The target was the double-headed protease inhibitor from the submandibular gland of Carnivora, or possibly one domain of it.

Target sequence: APPPVGDQAGGRKVDCFKYNTKGSAFACTRHERPVCGTDHRTYSNECMFCMLTQNKGFGVRILQDNECDIECTQYSDMCTMEYLPLCGSDGKNYSNKCLFCNAVMGSRGALFLAKHGQCQSP

Starting minibinder sequence: GLSEEEKAAYQSEINKDLVMQVAVKNLPEEDEIPDEKEIKKIVKKIAKELKKRGKGVKSKNVREVKELYGENFTEYQLKILDELEEELKKLE

In silico complex, binder last:
Amino acid sequence: APPPVGDQAGGRKVDCFKYNTKGSAFACTRHERPVCGTDHRTYSNECMFCMLTQNKGFGVRILQDNECDIECTQYSDMCTMEYLPLCGSDGKNYSNKCLFCNAVMGSRGALFLAKHGQCQSP
Amino acid sequence: GLSEEEKAAYQSEINKDLVMQVAVKNLPEEDEIPDEKEIKKIVKKIAKELKKRGKGVKSKNVREVKELYGENFTEYQLKILDELEEELKKLE
Repeated sequence: APPPVGDQAGGRKVDCFKYNTKGSAFACTRHERPVCGTDHRTYSNECMFCMLTQNKGFGVRILQDNECDIECTQYSDMCTMEYLPLCGSDGKNYSNKCLFCNAVMGSRGALFLAKHGQCQSP
Repeated sequence: GLSEEEKAAYQSEINKDLVMQVAVKNLPEEDEIPDEKEIKKIVKKIAKELKKRGKGVKSKNVREVKELYGENFTEYQLKILDELEEELKKLE
């Protein structure tokens, strides 16, 4: 029989209306329940995720309900030549974190980590 | 490829998000009234954490946060953000 079709390729959408993020900055609790957005940014909790992503004009989703494995915090014009490959959700190999994060930033939420290592690694 | 404008805009968004997260974590609560000594301590703590977590964060990113999210902050929280902006300018 064919394998099941994957249905979680873009992360999960979050219903941000429940967080009332247009009020006080303290409408979000300071409780640490980190989440990773599909933008490869760690948010301290889901409420902060909603506050910071709701106005960006592109759909950021929750990639995982923990800190990001790979944190993308800076675009680099010049990446080193180190080889520590990552597999993108687009099926492409990225030679290292720097190249992967540059591509993530250019993708506006379309690209995120599928797995560590090469896409076709054992 | 991103254009230079697109790269700068995206980096600015990342920096602003970091400013917001560090600030919300460390700012006084709505009902707290910090004195000047406590304000300076909070400013330095935020600046130190920003330097540790986001080496590219600049005073302009704090200004941009105030423009975007100013309605989310009390007057004491905004005063701390004003002083944070000035603290970061000293490093530039």

All structures were computer models, and every effect on binding was predicted by assessing their interfaces, not measured.

N72S, in helix 3 of the binder, ranked about the same as the starting design, which remained the template. Asn72 had hydrogen-bonded to the backbones of target Thr21 and Ala25. Serine gave up the Thr21 bond but still bonded to Ala25 and packed against Ser24 and Ala25, suggesting that a smaller polar residue sufficed.

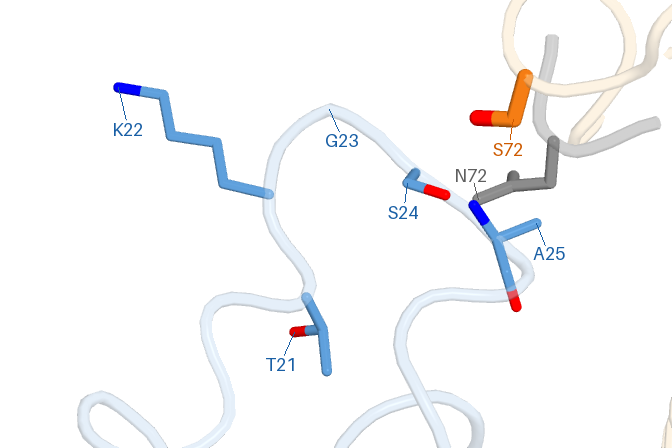
N72S near target Thr21, Ser24 and Ala25, with the old side chain gray, the new one orange and target residues blue. Dashes in these pictures mark polar contacts in a single prediction; the text follows the consensus of the predictions, so the two can differ.

Q77K, in helix 4, left predicted affinity essentially unchanged and was not kept. Gln77 had rested against target Phe26, whereas lysine found no stable partner. Binder Asn72 moved into contact with that ring, perhaps compensating.

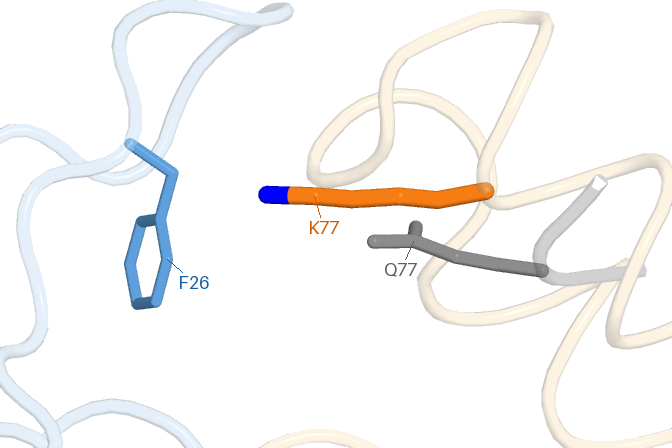
Q77K beside target Phe26.

D17Q+Q77Y ranked far worse than the template. In helix 1, Asp17 had formed salt bridges with target Arg41 and Lys56 and packed against Leu52, while Gln77 had touched target Phe26. The variant could not be placed reliably on the target, so its contacts were unknown. Losing the negative charge was a plausible cause, but the two substitutions could not be separated.

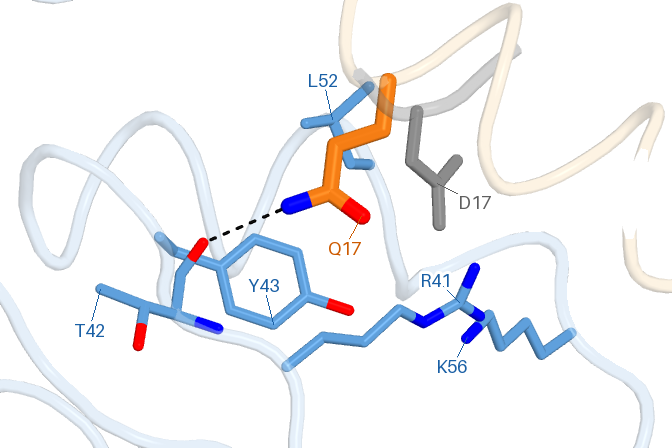
D17Q near target Arg41, Leu52 and Lys56.

Q21W, in helix 1, produced a large predicted loss. Gln21 had lain against target Tyr43 and Leu52 and bonded to the backbone of Ser44. Tryptophan contacted Thr42, Tyr43 and Ser44, still with a hydrogen bond to Ser44, but no longer packed on Leu52. Its rigid indole was probably too bulky to settle into this site.

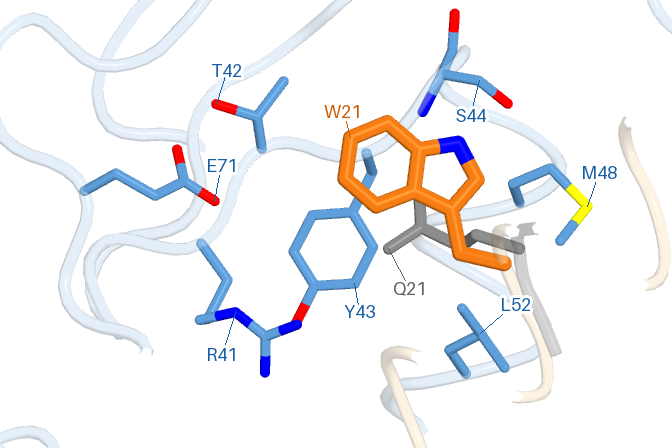
Q21W among target Thr42, Tyr43, Ser44 and Leu52.

With K25E, the ranking hardly moved and the template stood. Lys25, in helix 1, had only grazed target Arg30. Glutamate lay near the like-charged target Glu32, and the salt bridge from binder Glu29 to Arg30 disappeared. Both changes looked unfavorable, so the contacts did not explain the neutral result.

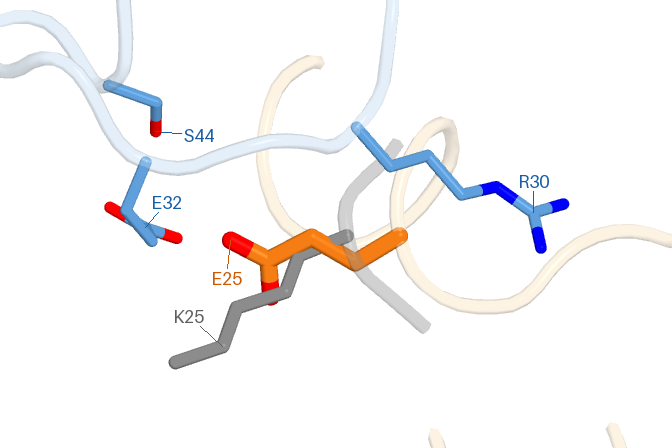
K25E near target Arg30 and Glu32.

I14A gave neither a clear predicted gain nor a loss and was set aside. Ile14, in helix 1, had packed against target Arg41, Thr73 and Met105, while alanine scarcely reached the first two. A large hydrophobic side chain appeared to be dispensable here.

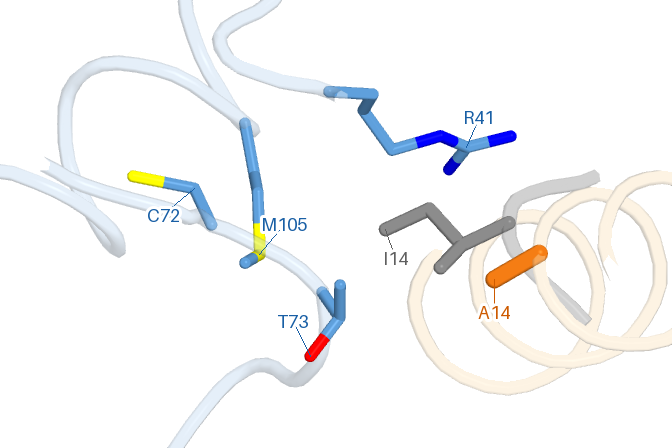
I14A facing target Arg41, Thr73 and Met105.

N72M ranked level with the template and was not adopted. Methionine exchanged the asparagine's hydrogen bonds for packing against target Gly23, Ser24, Ala25 and Met51. Together with the serine result, this suggested that the position accepted either polar or nonpolar contacts.

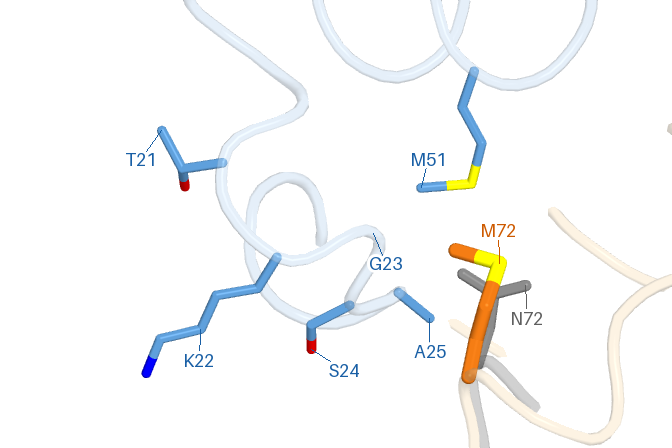
N72M alongside target Gly23, Ser24, Ala25 and Met51.

T74K ranked better and became the new template. Neither threonine nor lysine in this binder loop held a persistent contact with the target, so the interface offered no direct explanation. An effect on loop conformation or long-range electrostatics was possible.

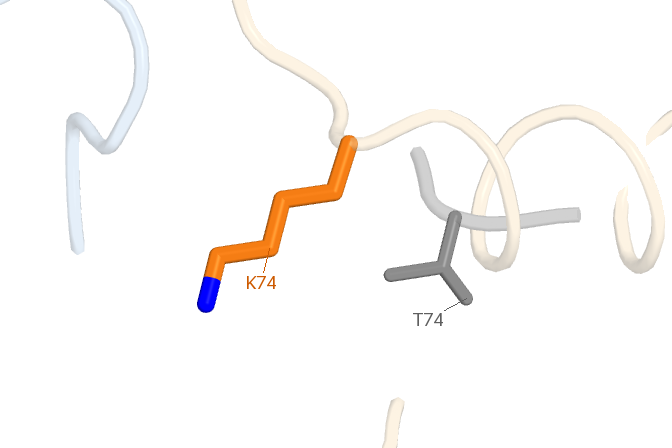
T74K, with no target residue close enough to be drawn.

For Y69L, predicted affinity was far lower than for the T74K template. Tyr69, in helix 3, had packed against target Leu52, but the shorter leucine only brushed Phe26. Hydrophobicity alone was evidently insufficient, and the reach of tyrosine may have been needed to cover this part of the target helix.

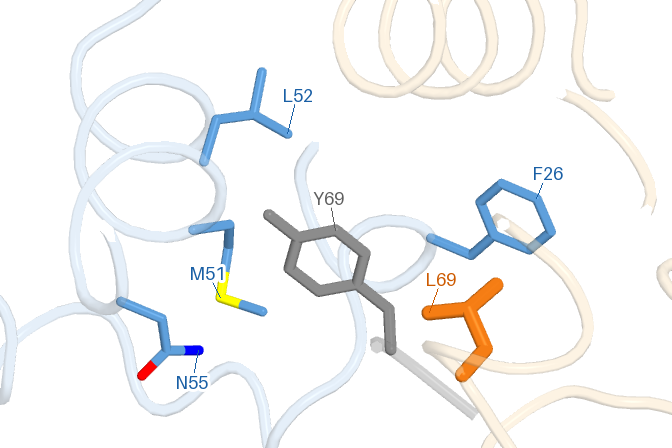
Y69L near target Phe26 and Leu52.

V24S+K55S brought a predicted loss. At position 24 in helix 1, serine still touched target Met48, although a small polar group would be expected to suit methionine less well than valine did. In a binder loop, shortening Lys55 removed its packing against target Gln74. Either change could have been responsible.

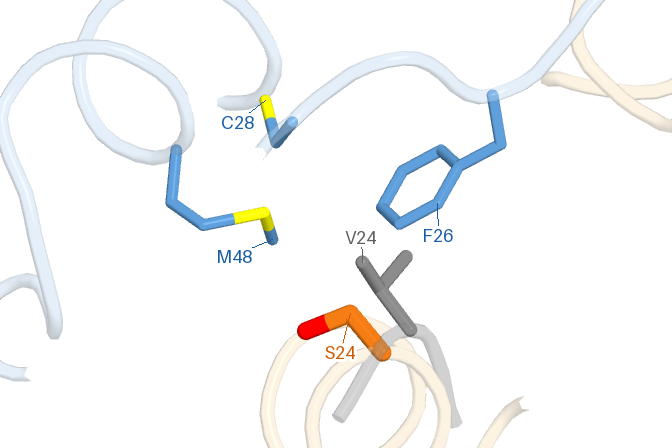
V24S near target Phe26 and Met48.

D17P+Y69R ranked far worse. Proline kept the contact with target Leu52 but lost the salt bridges to Arg41 and Lys56, and it may also have distorted helix 1. Arginine at position 69 had no lasting target contact in place of the tyrosine's packing on Leu52. New contacts from binder Met20 and Ala23 to target Phe26 did not make up for the combined changes.

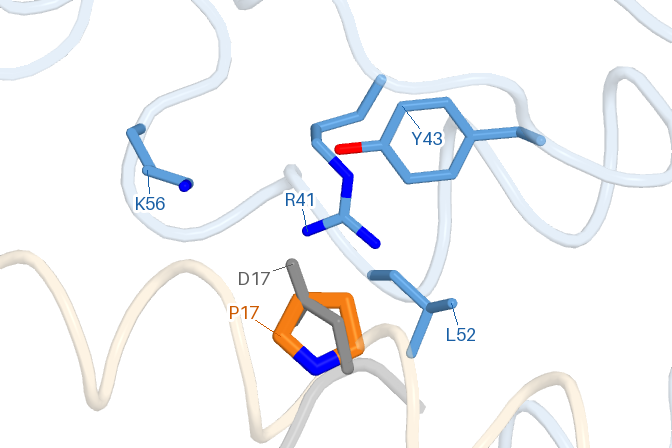
D17P near target Arg41, Leu52 and Lys56.

Predicted affinity for K55P+Y69F was lower than for the template. Proline barely reached target Gln74, against which Lys55 had packed, and Phe69 did not sustain the contact with target Leu52. The tyrosine hydroxyl may therefore have helped position the ring, although the accompanying proline prevented a firm assignment.

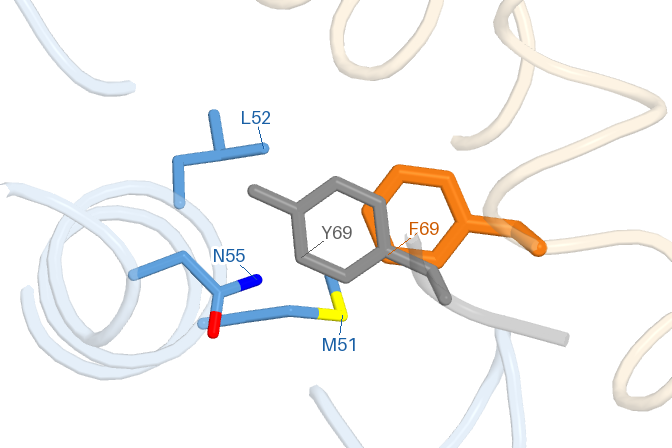
Y69F near target Met51, Leu52 and Asn55.

L2Q, in the binder's N-terminal loop, made no appreciable difference to the ranking and was not retained. Leu2 had packed against target Tyr75 and Gly106. Glutamine kept the Gly106 contact and hydrogen-bonded to Tyr75, while the salt bridge between binder Lys7 and target Asp77 was lost. These changes may have roughly canceled.

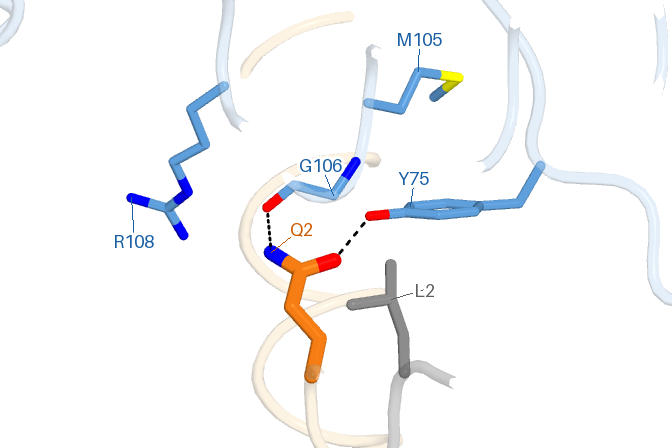
L2Q beside target Tyr75 and Gly106.

E13A, in helix 1, ranked worse. Glu13 had made only marginal contact with target Arg41 and Lys56, and alanine just skimmed Arg41. Because charges interact over a distance, the glutamate probably complemented this basic patch even without close packing.

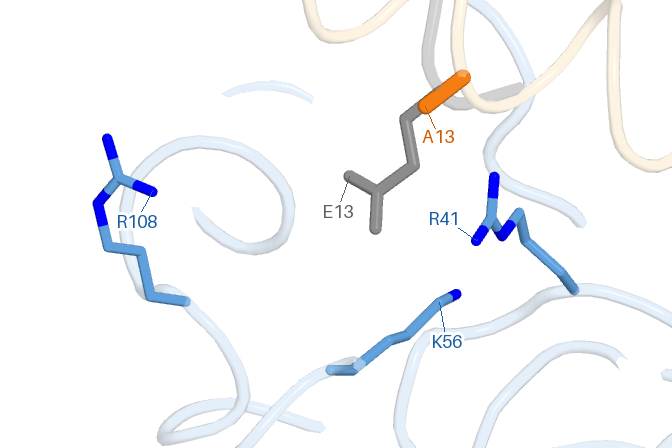
E13A near target Arg41 and Lys56.

Y10H+E13Y, both in helix 1, led to a large predicted loss. Histidine preserved the packing of Tyr10 on target Met105 and added a hydrogen bond to its backbone. Tyr13 packed against target Lys56 but carried no charge, and binder Asp17 lost contact with target Leu52. The result agreed with a preference for an acid at position 13, though the histidine may also have contributed.

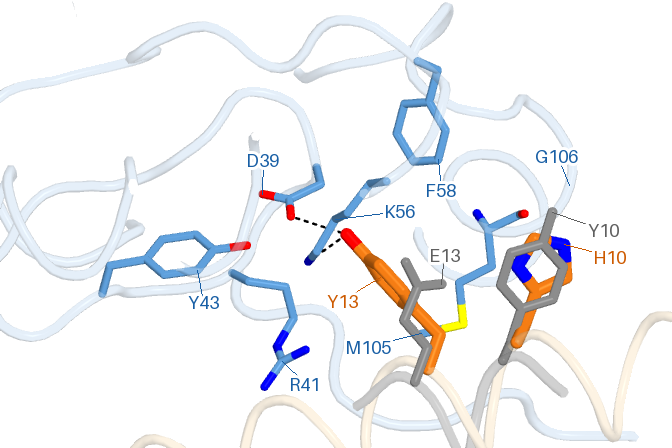
Y10H+E13Y near target Arg41, Lys56 and Met105.

Q21M raised predicted affinity and was carried forward with T74K. In the template, Gln21 had bonded to the backbone of target Ser44 and packed against Met48 and Leu52. Methionine gave up that bond and lay against Tyr43 and Leu52, while binder Val24 gained a backbone hydrogen bond to target Arg30. A flexible nonpolar chain probably suited this largely hydrophobic site better than either the amide or the bulky tryptophan.

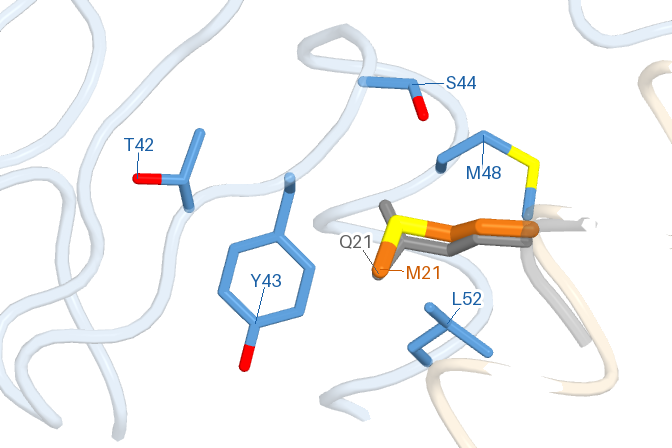
Q21M among target Tyr43, Ser44, Met48 and Leu52.

I14V+K52E ranked better than the template carrying Q21M, and both substitutions were kept. Valine retained the isoleucine's packing on target Arg41 and Thr73, and position 52, in helix 2, had no steady contact before or after. Binder Tyr10 gained a hydrogen bond to the backbone of target Cys72 and packed on Thr73, whereas binder Glu13 lost a salt bridge to Lys56 and Val24 its bond to Arg30. The smaller valine may have made room for Tyr10, but neither substitution was tested alone.

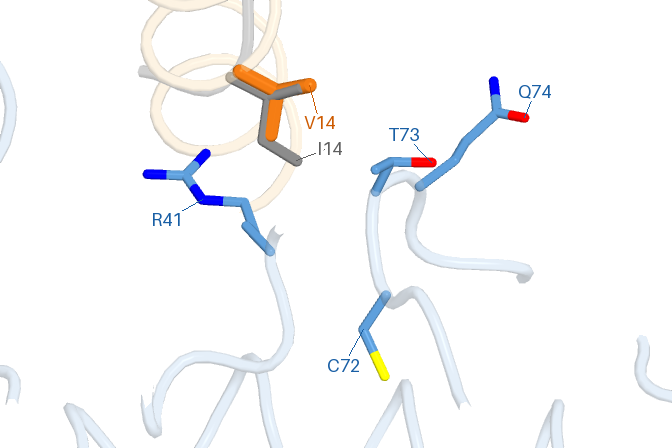
I14V near target Arg41, Cys72 and Thr73.

D17Q on its own ranked worse than this updated template and was dropped. Glutamine hydrogen-bonded to target Arg41 and Tyr43 and packed against Tyr43 and Leu52, but the salt bridges to Arg41 and Lys56 were gone. Neutral hydrogen bonds apparently could not replace the charge pairing, which probably also accounted for part of the predicted loss in both earlier variants at this position.

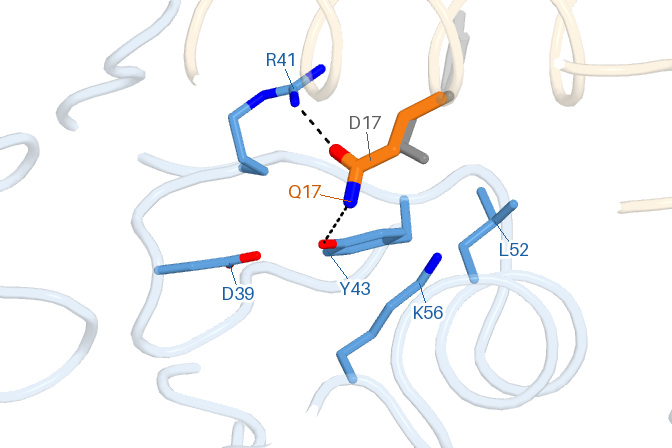
D17Q beside target Arg41, Tyr43, Leu52 and Lys56.

The best design overall carried I14V+Q21M+K52E+T74K. It ranked far better than the starting design, and its interface was modeled with confidence.

Final sequence: GLSEEEKAAYQSEVNKDLVMMVAVKNLPEEDEIPDEKEIKKIVKKIAKELKERGKGVKSKNVREVKELYGENFKEYQLKILDELEEELKKLE

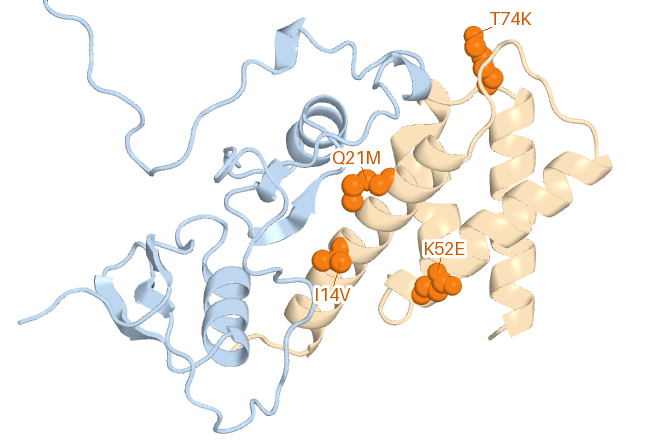
The final complex, with the target pale blue, the binder pale orange and side chains that differ from the start as orange spheres.

The predictions favored a binder whose first helix matched a basic patch and an adjoining hydrophobic surface on the target. Facing target Arg41 and Lys56, acidic side chains were preferred at binder positions 13 and 17. Over target Tyr43, Met48 and Leu52, the best design placed nonpolar Met20, Met21 and Val24, with Tyr69 also covering Leu52. Only positions 21 and 69 of this group were varied singly, favoring flexible methionine and tyrosine, respectively.

At the margins, binder Tyr10 and the compact Val14 lay against target Thr73, and binder Lys7 and Glu29 paired with target Asp77 and Arg30. Positions 2, 25, 72 and 77 tolerated the single substitutions tried, while Lys74 was favored without a clear structural reason. The predictions argued against removing the negative charge at position 13 or 17, forcing a bulky ring into position 21, or replacing Tyr69, even where new contacts appeared in exchange.